# Fitting a minibinder to a Halieaceae oxidoreductase

This site on a Halieaceae oxidoreductase mixes aromatic rings with charged side chains, so a binder must cover greasy surface without stranding charges away from water. The starting design, an 88-residue minibinder, approaches it with two helices.

Target sequence: MTTVTPASGAPVQQRLIRDGAVVADDWLPPAEQTPGEGERRILTLAQWQAAGSPAGAAVQLETDDDPAALLDALPGLALVAVHFEAFTDGRGFSLARRLREAGFTGELRARGSLLPDQAHYLRRCGFNALEFSDPDRLAQARERLAVFSTDYQGAADQPLPLFRRRA

Starting binder: MSSEEKKEKAIREFALMFKNMLEHEVEEAREYFKEKFNPEERKRREREYYNQLLDELLSEFSSLFDELGITPDEKKKLRKLAFELLEQ

Modelled complex:
Amino acid sequence: MTTVTPASGAPVQQRLIRDGAVVADDWLPPAEQTPGEGERRILTLAQWQAAGSPAGAAVQLETDDDPAALLDALPGLALVAVHFEAFTDGRGFSLARRLREAGFTGELRARGSLLPDQAHYLRRCGFNALEFSDPDRLAQARERLAVFSTDYQGAADQPLPLFRRRA
Amino acid sequence: MSSEEKKEKAIREFALMFKNMLEHEVEEAREYFKEKFNPEERKRREREYYNQLLDELLSEFSSLFDELGITPDEKKKLRKLAFELLEQ
Repeated sequence: MTTVTPASGAPVQQRLIRDGAVVADDWLPPAEQTPGEGERRILTLAQWQAAGSPAGAAVQLETDDDPAALLDALPGLALVAVHFEAFTDGRGFSLARRLREAGFTGELRARGSLLPDQAHYLRRCGFNALEFSDPDRLAQARERLAVFSTDYQGAADQPLPLFRRRA
Repeated sequence: MSSEEKKEKAIREFALMFKNMLEHEVEEAREYFKEKFNPEERKRREREYYNQLLDELLSEFSSLFDELGITPDEKKKLRKLAFELLEQ
């Protein structure tokens, strides 16, 4: 009897929706330890600054962080993540809008304490990536996005805010 | 905590969540209206815009609120609390 053991590689778990599709996550979550050489890990803002603000990094903001610290570096970042300590903390939505208004076109990821019910509004605010560690919540969020994908072109991806478009 | 107390806390939490979700967009609208309209017209347009945004959020969360047993009167309370928070 022959058992097939997968070659060593990335975890098969899928915890990330990006641009409407469930995709593999190439990045490890933030940790207290500095990343090892070659390790693809999301850095906290403090870790990123302490490392000399390197290009190619993935950086996490907390909802009370000031995004000004990374505005000049935005074109070179692999991704920006916003961490929601609680789903009721709406400041993360405002951060997303501010980052897109500043011209960030890369992966903008929402992670932490999120409800699937927020998926549509998260996308409207500029998040193109949603992270859910619970597979049931991931599936619910994807379902919510699929239902609204053709009817809602989110405010962050619209040319003008709604209030300016009304005469 | 009783079921009633838990629901009242959840309503306040959702109102704060709505305020925080809308805060940046509301701030941008206030700046635009301030530059474009007199004070009386600005205030009217701000209130119309808050109502529009809150109606959209209430619609987006309708299924969750139904699952939580939030009644129509409780949704009105939630909306009023969120509106008051936006006006501050």

Every structure and binding effect described here is a computational prediction, not a measurement. Each mutant carries substitutions in the best binder so far, called the reference.

## 1. M21W, F61Y

Binder Met21 rests against target Phe93 and Tyr121, and binder Phe61 against target Asp117 and Gln118. For M21W with F61Y, the model expects binding to fall. No reliable docking emerges; either larger side chain may crowd the interface.

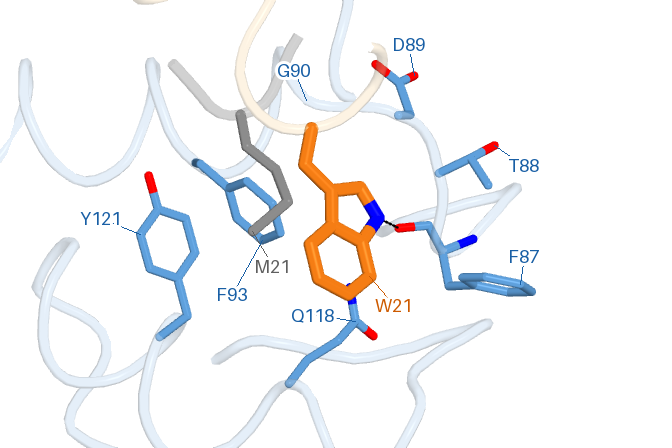
M21W (old side chain gray, new orange) with target residues in blue, including Phe93 and Tyr121. Dashes in these pictures mark polar contacts in a single prediction; some don't hold up in repeat predictions, and the text doesn't count them.

## 2. E25L, E28R, L57V

Binder Glu25 forms a salt bridge with target Arg97, Glu28 lies by target Glu101 and Phe163, and Leu57 touches target Tyr121. The predicted effect is unfavorable for binding. The mutant cannot be placed with confidence, so blaming the missing salt bridge is conjecture.

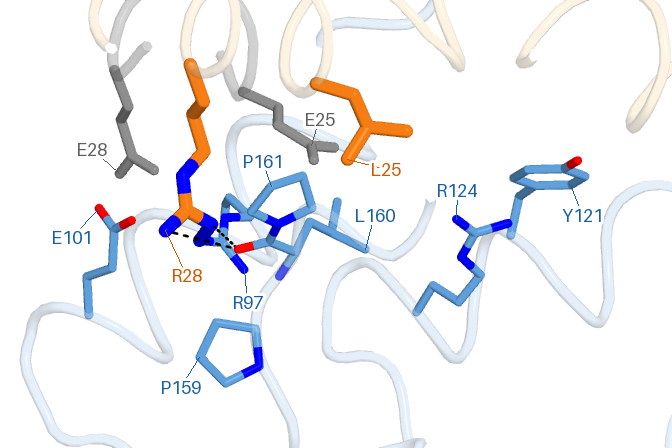
E28R and E25L with target Arg97, Glu101 and Arg124.

## 3. H24L, A29S, Y49R

Binder His24 touches target Arg97 and Arg98 and hydrogen-bonds to Glu101; binder Ala29 and Tyr49 meet target Phe163. Against the reference, this mutant computes as equivalent. The binder shifts, Leu24 meets target Phe93 and Arg97, and several contacts with Phe163 disappear. New packing may offset the loss.

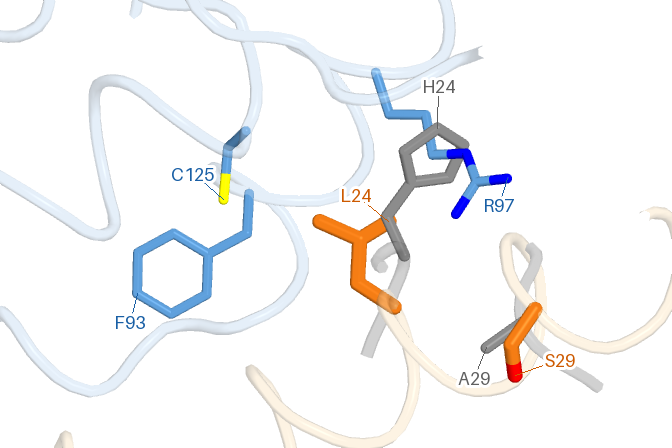
H24L and A29S with target Phe93, Arg97 and Cys125, the old binder overlaid on the new pose.

## 4. L16F, A29L

Binder Leu16 has no stable partner, while Ala29 touches target Phe163. Built from the reference, the variant is predicted to bind neither more strongly nor more weakly. Phe16 remains unengaged. Leu29 meets target Phe163 as binder Phe33 loses it, perhaps an even trade.

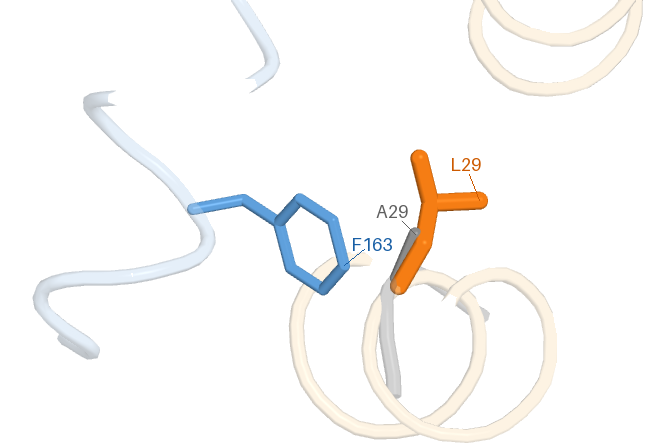
A29L with target Phe163, the old binder overlaid on the new pose.

## 5. A29L, S63D

Binder Ala29 contacts target Phe163, and Ser63 grazes target Arg144. For this pair, the model expects binding to hold. Leu29 keeps its partner, and Asp63 gains a salt bridge to Arg144, which may only repay the cost of shedding water.

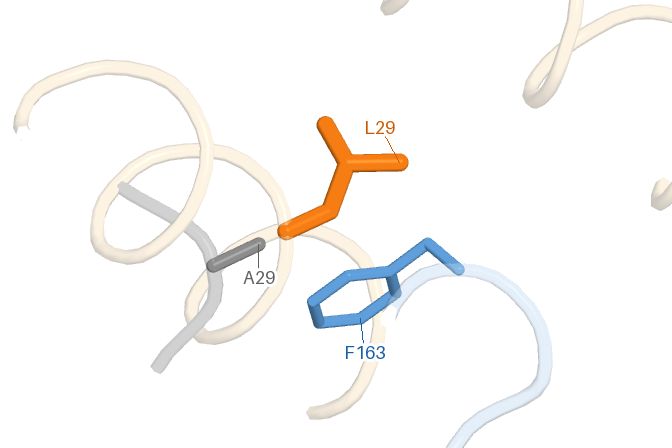
A29L with target Phe163.

## 6. N20Q, M21F

In the first helix, Asn20 sits on target Gly90 and Met21 on target Phe93 and Tyr121. The computed effect on binding is neutral. Both keep their partners and gain backbone hydrogen bonds with target Arg97, while Phe21 also reaches target Gln118 and Cys125. The contacts do not explain why nothing improves.

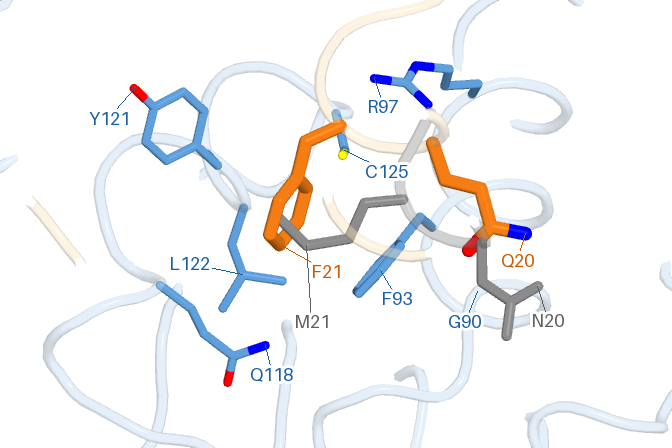
M21F and N20Q with target Gly90, Phe93 and Tyr121.

## 7. E56R, F61K

In the second helix, Glu56 pairs with target Arg124, and Phe61 covers target Asp117 and Gln118. Against the reference, predicted binding is worse. No dependable complex results. Repulsion from Arg124 or burial of the lysine's charge could be responsible.

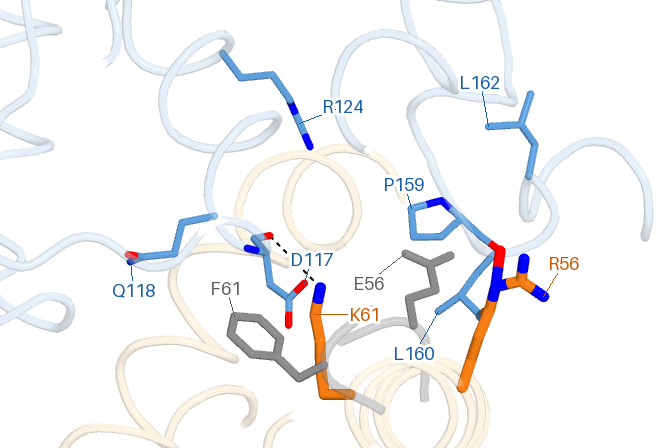
F61K and E56R with target Asp117, Gln118 and Arg124.

## 8. N20Y, E60H

Binder Asn20 touches target Gly90, and Glu60 touches target His120. This variant is predicted to be much the stronger binder and becomes the reference. Tyr20 spans target Gly90 and Arg91. His60 nestles against target His120, Tyr121 and Phe148, with a backbone hydrogen bond to Arg144. Rings plausibly suit both the open surface over glycine and the aromatic cluster, though neither substitution can be credited alone.

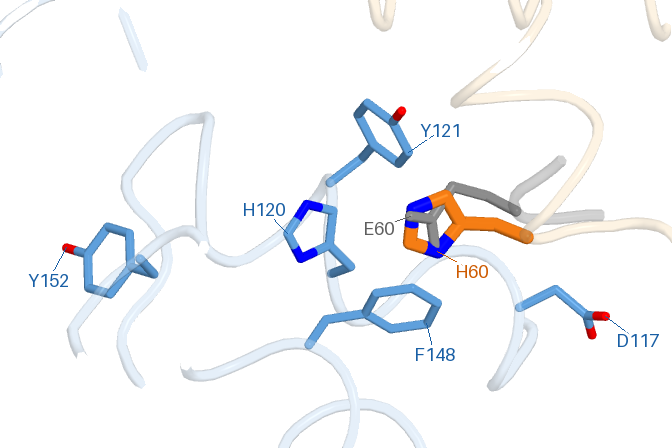
E60H with target His120, Tyr121 and Phe148.

## 9. A10L, E56N, L57A

Binder Ala10 makes no lasting contact, Glu56 pairs with target Arg124 but lies near Asp151, and Leu57 meets target Tyr121. For these three substitutions, the model expects binding to rise, and all are carried forward. Leu10 grazes target Thr88, Asn56 hydrogen-bonds to Tyr121, and Ala57 retains its contact with that tyrosine. Binder Leu64 also gains target Leu115. Relief of acid-acid repulsion and closer seating of the helix may contribute.

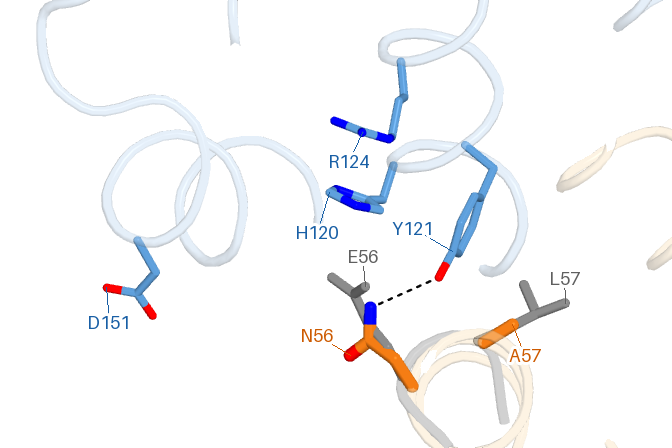
E56N and L57A with target Tyr121, Arg124 and Asp151.

## 10. E25Q, L64M

Binder Glu25 now pairs with target Arg124, while Leu64 lies against target Leu115 and Asp117. The predicted effect is unfavorable for binding. Gln25 still touches Arg124, and Met64 keeps its partners, adding a backbone hydrogen bond to Asp117. The lost charge pair is the likelier cause, though it is not isolated.

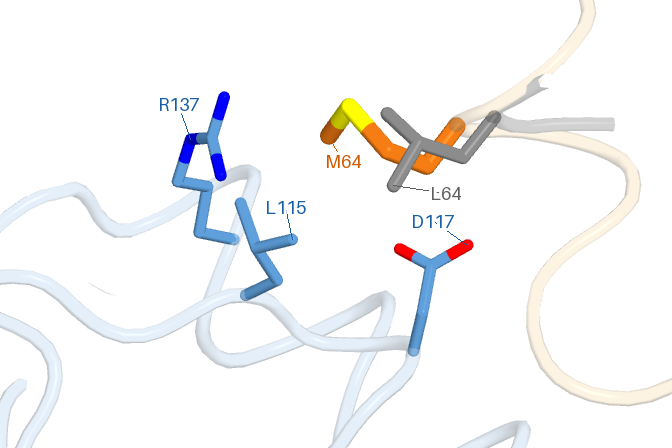
L64M with target Leu115, Asp117 and Arg137.

## 11. L22I, E28D

Binder Leu22 contacts target Tyr121, and Glu28 skims target Pro161 and Phe163. Against the reference, the mutant computes as equivalent. Ile22 keeps Tyr121, Asp28 brushes target Phe163 and Arg164, and binder Leu64 loses target Leu115. Both substitutions probably preserve the chemistry that matters.

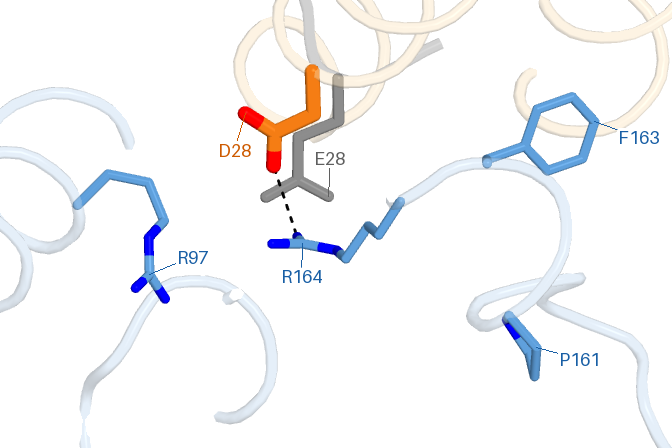
E28D with target Pro161, Phe163 and Arg164.

## 12. M17Y, F61H

Binder Met17 rests on target Thr88, and Phe61 on target Asp117 and Gln118. The variant is modelled as the weaker binder. Tyr17 adds target Phe87, Phe93 and a hydrogen bond to Gln118, while His61 exchanges Gln118 for Tyr121. Elsewhere, binder Tyr20 loses target Arg91 and binder Glu23 loses its hydrogen bond to target Ser94, suggesting that local gains disturb the wider fit.

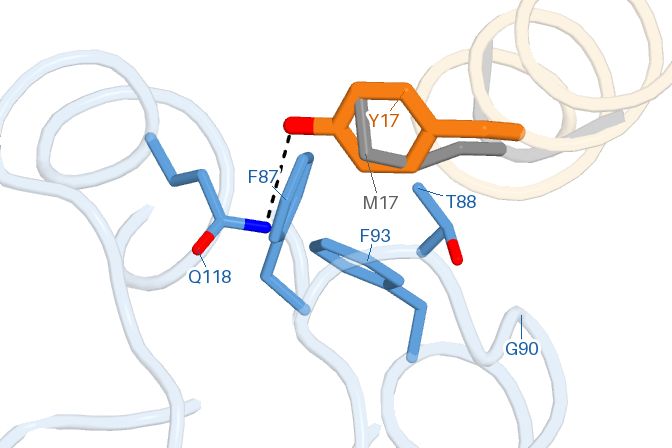
M17Y with target Phe87, Thr88, Phe93 and Gln118.

## 13. E25F, E28G

Binder Glu25 bridges to target Arg124, and Glu28 lightly meets target Pro161 and Phe163. For this pair, the model expects binding to fall sharply. Phe25 leans on Arg124 without balancing its charge, and Gly28 has no stable partner. The lost salt bridge and glycine's tendency to loosen helices may compound each other.

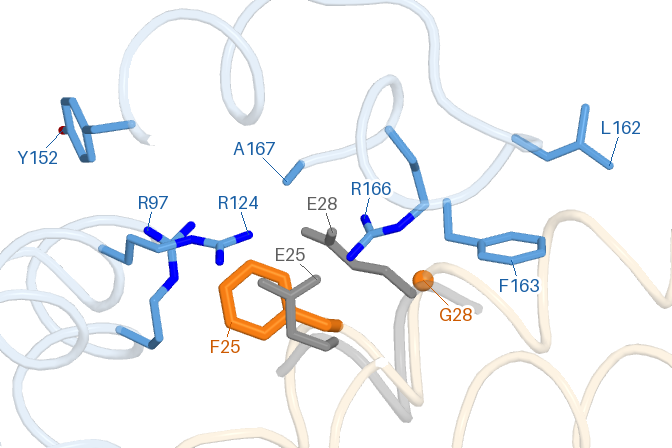
E25F and E28G with target Arg97, Arg124 and Phe163.

## 14. Q52I, S62K

Neither binder Gln52 nor Ser62 consistently reaches the target. The computed effect on binding is neutral. Ile52 just reaches target Leu162 and Lys62 stays free, so both positions seem peripheral.

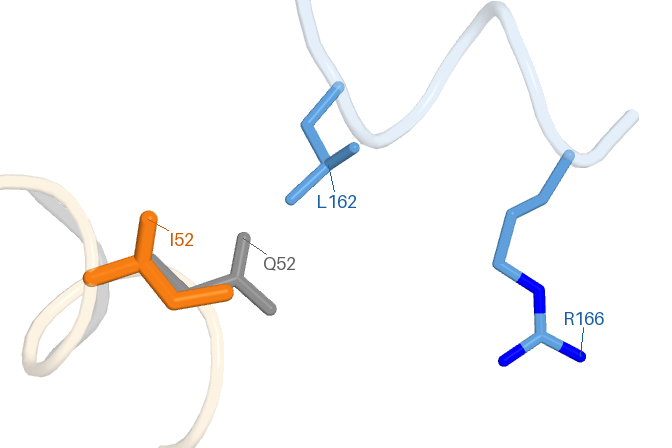
Q52I with target Leu162 and Arg166.

## 15. Y20F, F61V

Binder Tyr20 covers target Gly90, Arg91 and Ser94; binder Phe61 covers target Asp117 and Gln118. Against the reference, predicted binding is far worse. Phe20 retains only Gly90, Val61 only Asp117, and binder His60 loses target His120. Removing the hydroxyl and shrinking position 61 probably leave the interface underfilled.

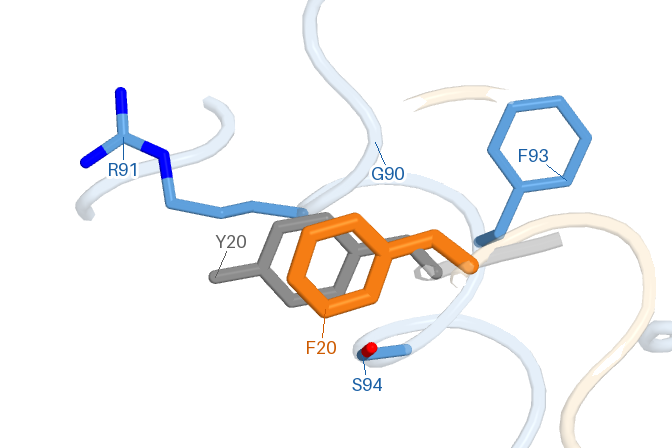
Y20F with target Gly90, Arg91, Phe93 and Ser94.

## What this target wants

The best design is mutant 9, carrying A10L, N20Y, E56N, L57A and E60H, and it is predicted to bind far better than the start.

Final binder: MSSEEKKEKLIREFALMFKYMLEHEVEEAREYFKEKFNPEERKRREREYYNQLLDNALSHFSSLFDELGITPDEKKKLRKLAFELLEQ

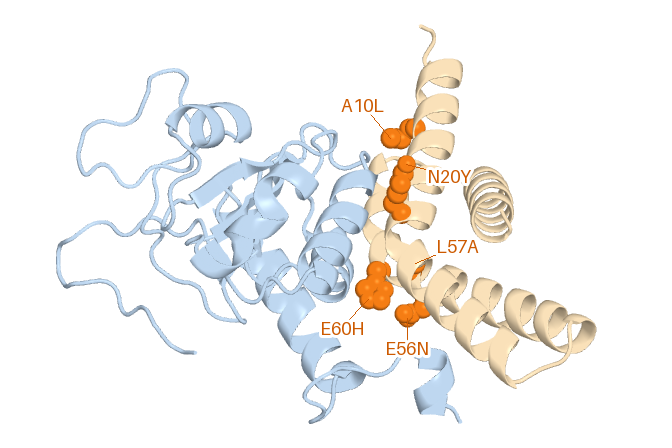
The final complex, target pale blue and binder pale orange, with changed side chains as orange spheres.

On the binder's first helix, the predictions favor tyrosine at 20 over target Gly90, methionine or phenylalanine at 21 against target Phe93 and Tyr121, and glutamate at 25 opposite target Arg124. On the second, they favor neutral Asn56, small Ala57 and aromatic His60 around target Tyr121, with Phe61 and Leu64 covering target Asp117. Remodelling around target Phe163, or at binder positions 52, 62 and 63, brings no predicted gain.

The predictions argue against removing the charge at 25 or replacing Phe61, since every mutant doing either fares worse, and glycine within the first helix is also suspect. Because substitutions always come in groups, each preference remains an inference.